User: The target is a signal peptide protein from Endozoicomonas.

Target sequence: MLRKVLLTASILIMPAISFANGYVGQWHTVNEDTKKAESLVTIWEEGDELKGKIERILDPEARDMVCEKCEGDKKNKKLEGLTFIWGMEKEGSQYDDGKILDPTSGKIYSASMKLIEKGEKLEVRGYLGFAMLGRTQVWVKAE

Starting binder: MFKPEYEIDVEAIRKAMREAEEDLEAAEEFLREVEEVERIVREDYREAVERGGSEEDLKLIARLEEVLEVLEALKEFFRRHIEKLRNQ

Predicted starting complex, target first:
């Protein structure tokens, strides 16, 4: 009779451990010729996808530039605040099958992203077709 | 901001050629993609030529000429292969 005391199960309230997505946050784009940061980009999650916007253009003389060659609802939008990366889908440890808009030309490319150097840098690739032709940039985590 | 320096991905090309070997719909899709890429690259080439003069524009022009040569070869490959598959 005395061996069956009802044990109240301790509710182990574990905080929801949200592993930081190393892609999310702010990144500096870097001019390949001058090696200087050109812009600040914010990358965030929206559903299962990543998006990116131009948070700030660091050259004050370029700050008021607009996307003159863009089409649709992005035509003549100010580059600062422009969402120019969207649809990035997780594929293993990378993101792929997204889109990246070049605000200078108004052209849209397929996009992929990969964290490199232990997450300190972001490799961003814009590509055409079945990925046979592409352009790669390396962005630096913003402080 | 996104200064183009096109790189040719030989493995992506080989994969596409293998996928098209026995699949007419894949071959037709790859040809359409090569033709669209060619249109884009020809526009970039024209713009680089019109800017003229800088050492970086000259390097880009040379790269784009190489790319256009590869695209022409790919169009020929897929066109011949599509014709072959349609005759089976």
């Amino acid at each position: 009779m005395l061996r069956k005391v009802l044990l109240t199960a301790s509710i182990l309230i574990m905080p929801a451990i949200s592993f930081a997505n190393g892609y999310v946050g702010q990144w500096h784009t870097v001019n390949e010729d001058t090696k200087k940061a050109e812009s600040l980009v914010t990358i965030w999650e929206e559903g299962d996808e990543l998006k990116g916007k131009i948070e700030r253009i660091l050259d004050p003389e370029a700050r008021d530039m607009v996307c003159e060659k863009c089409e649709g609802d992005k035509k003549n939008k100010k580059l600062e605040g422009l969402t120019f990366i969207w649809g990035m889908e997780k594929e293993g440890s990378q993101y792929d099958d997204g889109k990246i808009l070049d605000p200078t030309s108004g052209k849209i490319y397929s996009a992929s992203m990969k964290l490199i150097e232990k997450g300190e840098k972001l490799e961003v690739r814009g590509y055409l077709g079945f990925a046979m032709l592409g352009r790669t940039q390396v962005w630096v985590k913003a402080e | 901001m996104f200064k183009p320096e096109y790189e040719i991905d030989v493995e992506a090309i080989r994969k596409a050629m293998r996928e098209a070997e026995e699949d007419l719909e894949a071959a037709e899709e790859f040809l359409r993609e090569v033709e669209e890429v060619e249109r884009i690259v020809r526009e970039d080439y024209r713009e680089a030529v019109e800017r003229g003069g800088s050492e970086e524009d000259l390097k880009l022009i040379a790269r784009l000429e190489e790319v256009l040569e590869v695209l022409e070869a790919l169009k020929e490959f897929f066109r011949r292969h599509i014709e072959k598959l349609r005759n089976q």

All structures and outcomes here are computed predictions, not measurements.

In the first trial, is the binder's M1N, I13F variant predicted to lose affinity?

Reply: Yes, by a large margin. In the parent sequence, Met1 hydrogen-bonds through backbone to target Gln137, and Ile13 rests against target Met132. The variant cannot be placed reliably on the target. Phenylalanine may crowd Met132, but the two changes cannot be separated here.

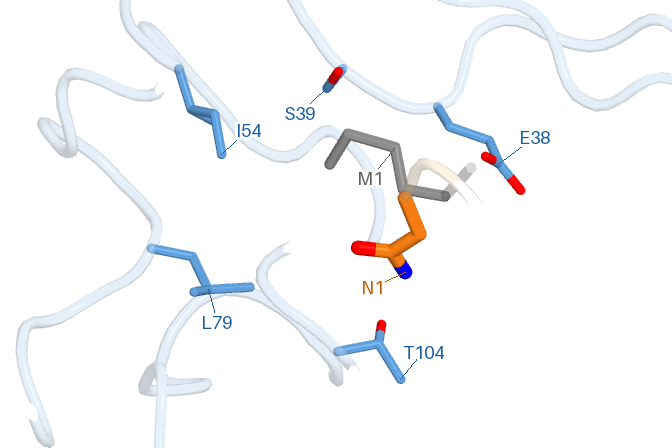
M1N near target Glu38, Ile54 and Thr104, with the old side chain gray, the new orange and target residues blue. Throughout, dashed lines are the polar contacts of just the one model drawn; the discussion ignores those that don't recur across predictions.

User: Do K3R and L74R push predicted affinity up or down?

Reply: Down. Lys3 only grazes target Asp33, while Arg3 makes a backbone hydrogen bond to target Arg135. Arg74 loses leucine's faint contact with target Met132, and binder Tyr6 leaves target Leu128. A charge beside this hydrophobic patch may be the cost.

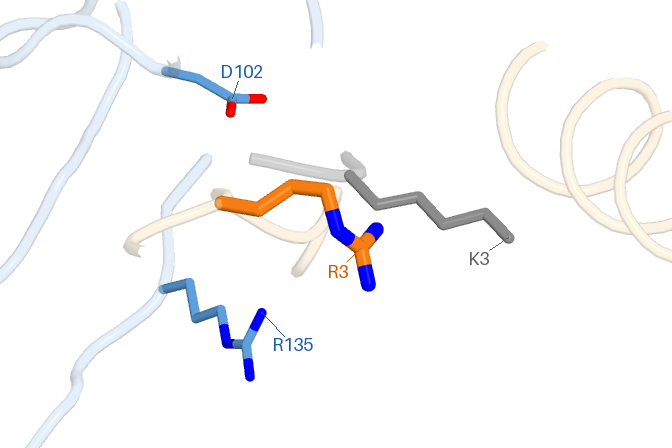
K3R with target Asp102 and Arg135, the old binder overlaid on the new pose.

User: Is modelled binding lost with F2W and F30Y?

Reply: No, it's preserved. In the binder's opening loop, Phe2 contacts target residues including Phe84, Ile100 and Trp139. Trp2 keeps Ile100 but shifts toward Tyr109 and Arg135. Binder Tyr30 meets target Phe130 as phenylalanine does, so its hydroxyl seems to add little.

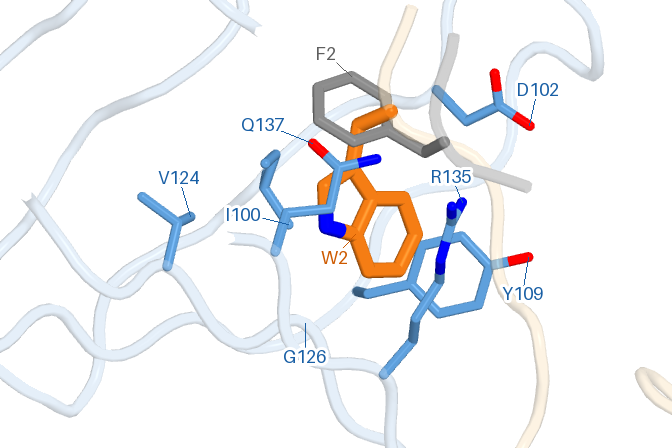
F2W with target Ile100, Tyr109, Arg135 and Gln137.

User: Compared with the parent sequence, do F2Y and E33I improve predicted binding?

Reply: No, it's on a par. Tyr2 gives up some hydrophobic packing but hydrogen-bonds to the backbone of target Gly126 and Arg135. Ile33 loses glutamate's hydrogen bond to the target's Phe130 backbone, yet lies against Gly129 and Phe130. Gains and losses may cancel.

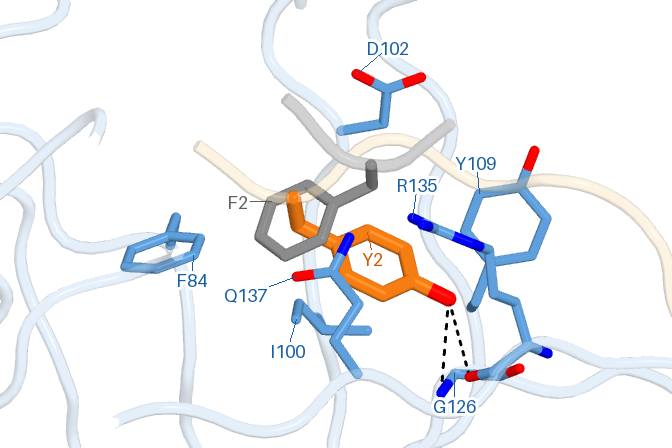
F2Y with target Ile100, Gly126, Arg135 and Gln137.

User: Tag the prediction for M1N with E47Q: better, worse or tie.

Reply: Tie. Asn1 trades the bond to target Gln137 for a light touch on Arg135, and Gln47 loses glutamate's marginal contact with target Lys107. Since M1N is tolerated here, I13F is the likelier cause of the first trial's loss.

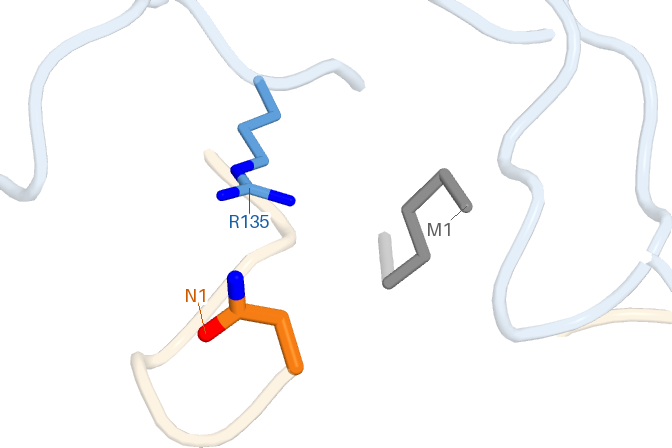
M1N with target Arg135, the old binder overlaid on the new pose.

User: Does the Y6F, E47Q variant lose predicted affinity?

Reply: No, it's preserved. Without the hydroxyl, loop residue 6 stays on target Leu133 and exchanges Leu128 for Tyr109. Gln47 again has no lasting contact. Hydrophobic packing seems sufficient at position 6.

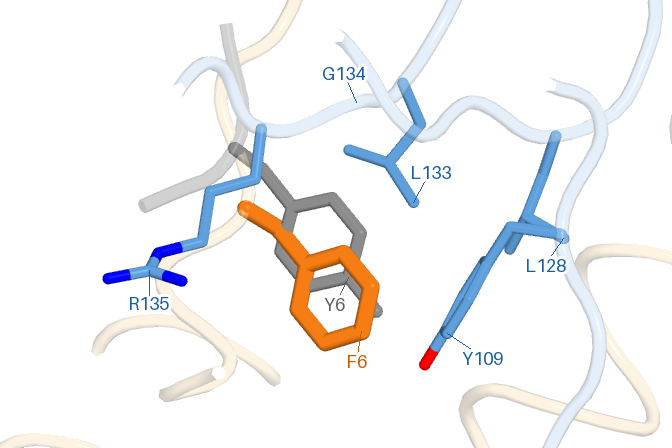
Y6F with target Tyr109, Leu128 and Leu133.

User: Which way do I40M and D44S move computed affinity?

Reply: Neither direction, it seems. In the binder's second helix, Met40 covers target Leu128 as isoleucine does. Ser44 cannot keep aspartate's salt bridge to target Lys107. That bridge may be dispensable, or offset by new packing elsewhere, such as binder Glu5 on target Arg135.

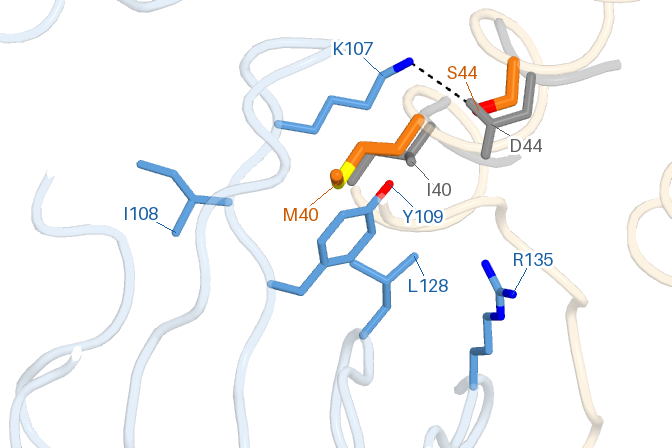
I40M and D44S with target Lys107 and Leu128.

User: Is predicted binding lost with E47Q and L71S?

Reply: Yes, it declines, and no dependable pose emerges. E47Q has been tolerated twice, which points to L71S. Leu71, in the binder's third helix, only skims target Met132, so a small polar serine may instead undermine packing between the binder's helices.

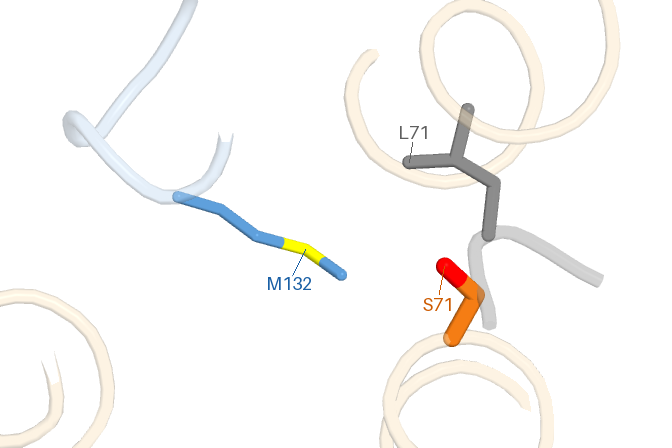
L71S with target Met132.

User: Do M1R and F2R improve modelled binding over the parent sequence?

Reply: No, it's about level. Arg1 loses the bond to target Gln137 and just reaches Thr104. Arg2 abandons phenylalanine's extensive packing and only brushes target Asp33. The contacts don't explain the tie, though it suggests the binder's tip contributes little.

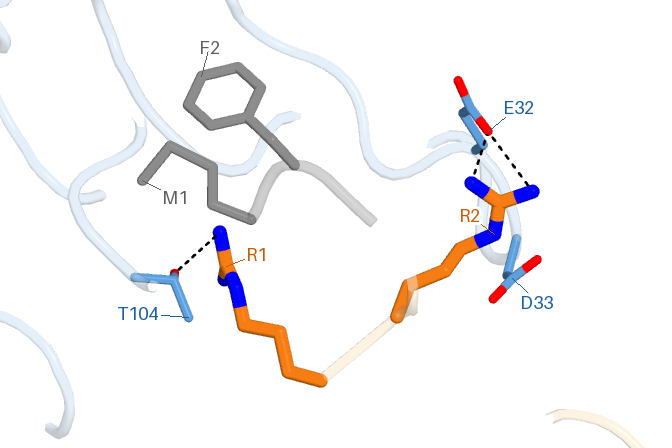
M1R and F2R with target Glu32, Asp33 and Thr104, the old binder overlaid on the new pose.

User: Better, worse or tie: what is predicted for P4L with A16D?

Reply: Worse, with no trustworthy pose. In the parent sequence, Pro4 lightly touches target Arg135, and Ala16, in the first helix, sits against target Phe130. Aspartate could put a charge against that ring, or losing proline could loosen the loop.

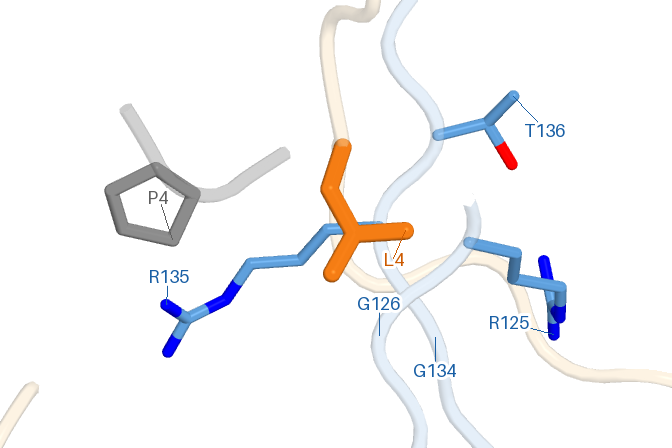
P4L near target Arg135 and Thr136, the variant overlaid on the parent's pose.

User: Is the E5K, A16V variant expected to lose affinity?

Reply: No, it holds. Glu5 hardly meets target Gly134 and Arg135. Lys5 forms salt bridges with target Glu32 and Asp33 but presses against the like-charged Arg135, perhaps cancelling the benefit. Val16 keeps alanine's contact with target Phe130, consistent with a nonpolar site.

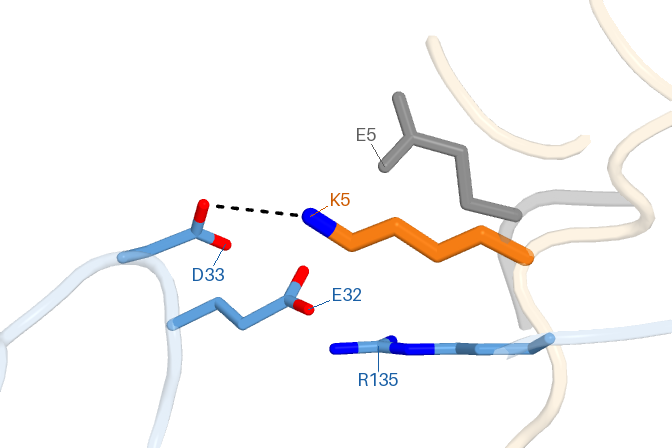
E5K with target Glu32, Asp33 and Arg135.

User: Do E56K and L71F send predicted affinity up or down?

Reply: Neither, apparently. Position 56 goes from no stable contact to grazing target Asp33. Phe71 meets target Met132 more fully than leucine, while binder Tyr6 loses target Leu128. Set beside the serine result, this suggests position 71 needs hydrophobic bulk.

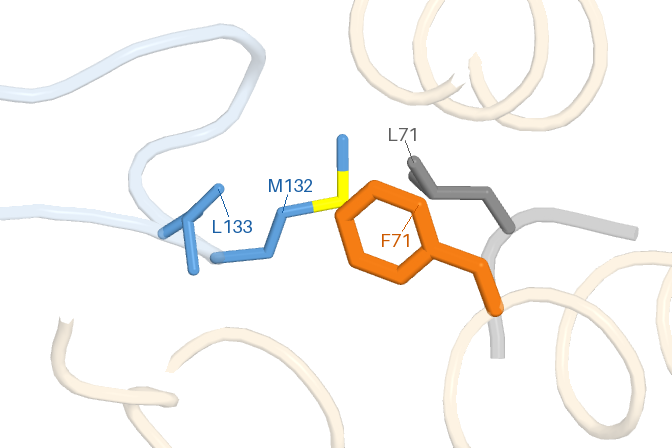
L71F with target Met132 and Leu133.

User: Is computed binding lost with Y6L and V34I?

Reply: No, it's gained, and this becomes the parent sequence. Tyr6 lies on target Leu128 and Leu133, whereas Leu6 lies on Leu133 and Gly134. Ile34 keeps valine's partners, target Phe130 and Met132, with one more carbon. Binder Met1 loses its bond to target Gln137. A snugger hydrophobic fit is plausible, but neither change can be credited alone.

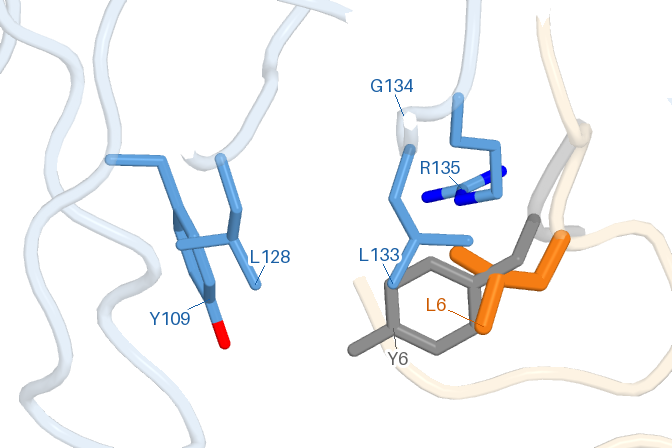
Y6L with target Leu128, Leu133 and Gly134.

User: Against this parent sequence, do K3E and A12G improve predicted binding?

Reply: No, it declines sharply, leaving no reliable pose. In the parent sequence, Lys3 skims target Arg135 and Ala12 contacts target Ala131. Glycine removes that methyl group and may destabilize the first helix, while glutamate might be repelled by target Asp102. Either could be responsible.

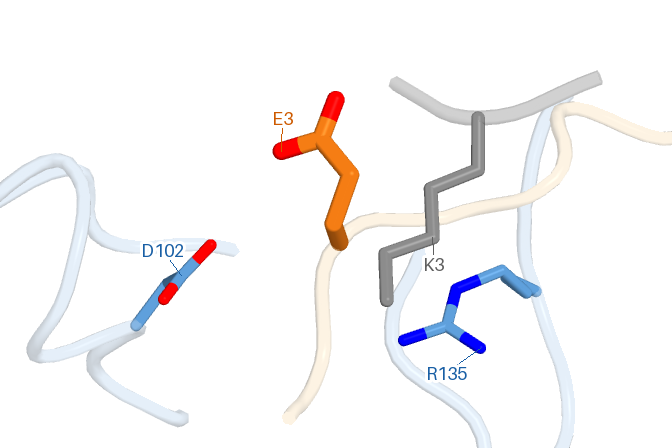
K3E near target Asp102 and Arg135, the variant overlaid on the parent's pose.

User: Tag the prediction for L71F with L74F: better, worse or tie.

Reply: Tie. Leu71 already rests on target Met132, and Phe71 adds Leu133, as does binder Val37. Phe74 loses leucine's slight contact with Met132. Larger hydrophobic side chains seem tolerated here without helping.

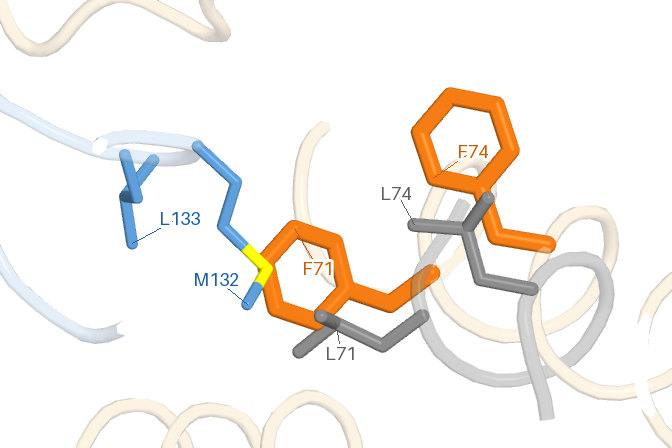
L71F and L74F with target Met132 and Leu133.

User: Does the E33Q, D44M variant lose predicted affinity?

Reply: No, it gains, and both changes are kept. Gln33 retains glutamate's hydrogen bond to the target's Phe130 backbone and also packs against that residue. Met44 exchanges the salt bridge with target Lys107 for light contacts with Lys107, Tyr109 and Arg135. Binder Phe2 picks up target Asn31, Glu32 and Glu38. Removing negative charge beside a hydrophobic surface may help, though E33I and D44S each do that in trials that tie, so the cause is uncertain.

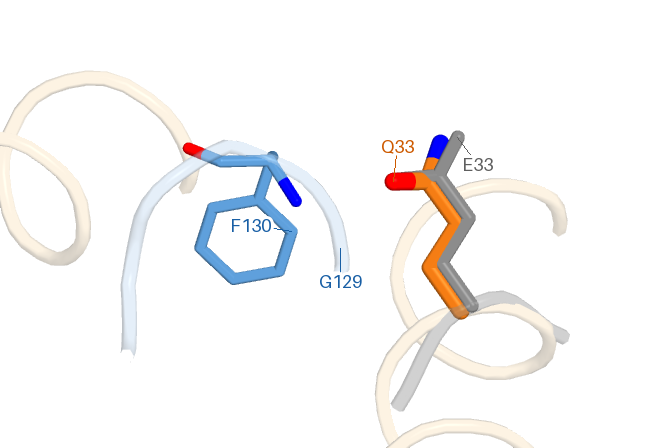
E33Q with target Gly129 and Phe130.

User: Which design is best overall?

Reply: The one carrying Y6L, E33Q, V34I and D44M, predicted to bind far better than the start, with a confidently modelled interface.

Final binder: MFKPELEIDVEAIRKAMREAEEDLEAAEEFLRQIEEVERIVREMYREAVERGGSEEDLKLIARLEEVLEVLEALKEFFRRHIEKLRNQ

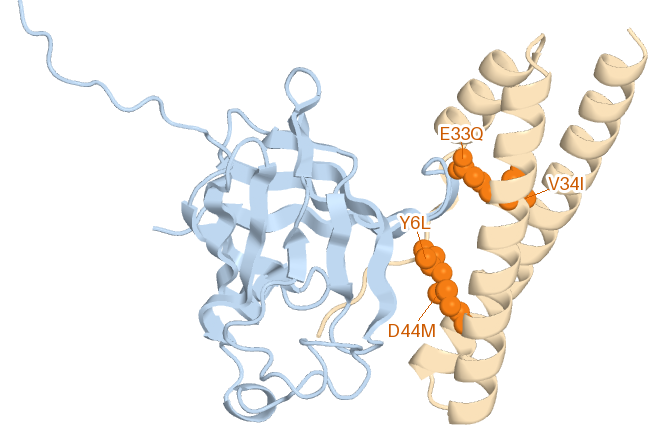
The final complex, with the target pale blue, the binder pale orange and changed side chains as orange spheres.

User: What does this target want from a binder?

Reply: The predictions favor hydrophobic cover for the target's stretch from Leu128 to Leu133. Binder Ala16, Phe30 and Ile34 meet Phe130; Ile13, Ile34, Val37 and Leu71 meet Met132; Val37 and Ile40 cover Leu128; and Leu6 and Val67 cover Leu133. Aliphatic side chains suit most of these positions, with an aromatic ring at 30.

Polar contacts frame that patch. Binder Glu7 and Asp9 pair backbone to backbone with target Gly134 and Met132, and Gln33 bonds to the Phe130 backbone. Salt bridges join binder Lys3 to target Asp102, Glu7 to Arg125, and Glu43 and Glu47 to Lys107. Position 44 needs no charge, and positions 1, 2 and 47 are tolerant.

The predictions most clearly disfavor phenylalanine at 13 and serine at 71. They also argue against K3R with L74R, P4L with A16D, and K3E with A12G, although blame within those pairs is unresolved.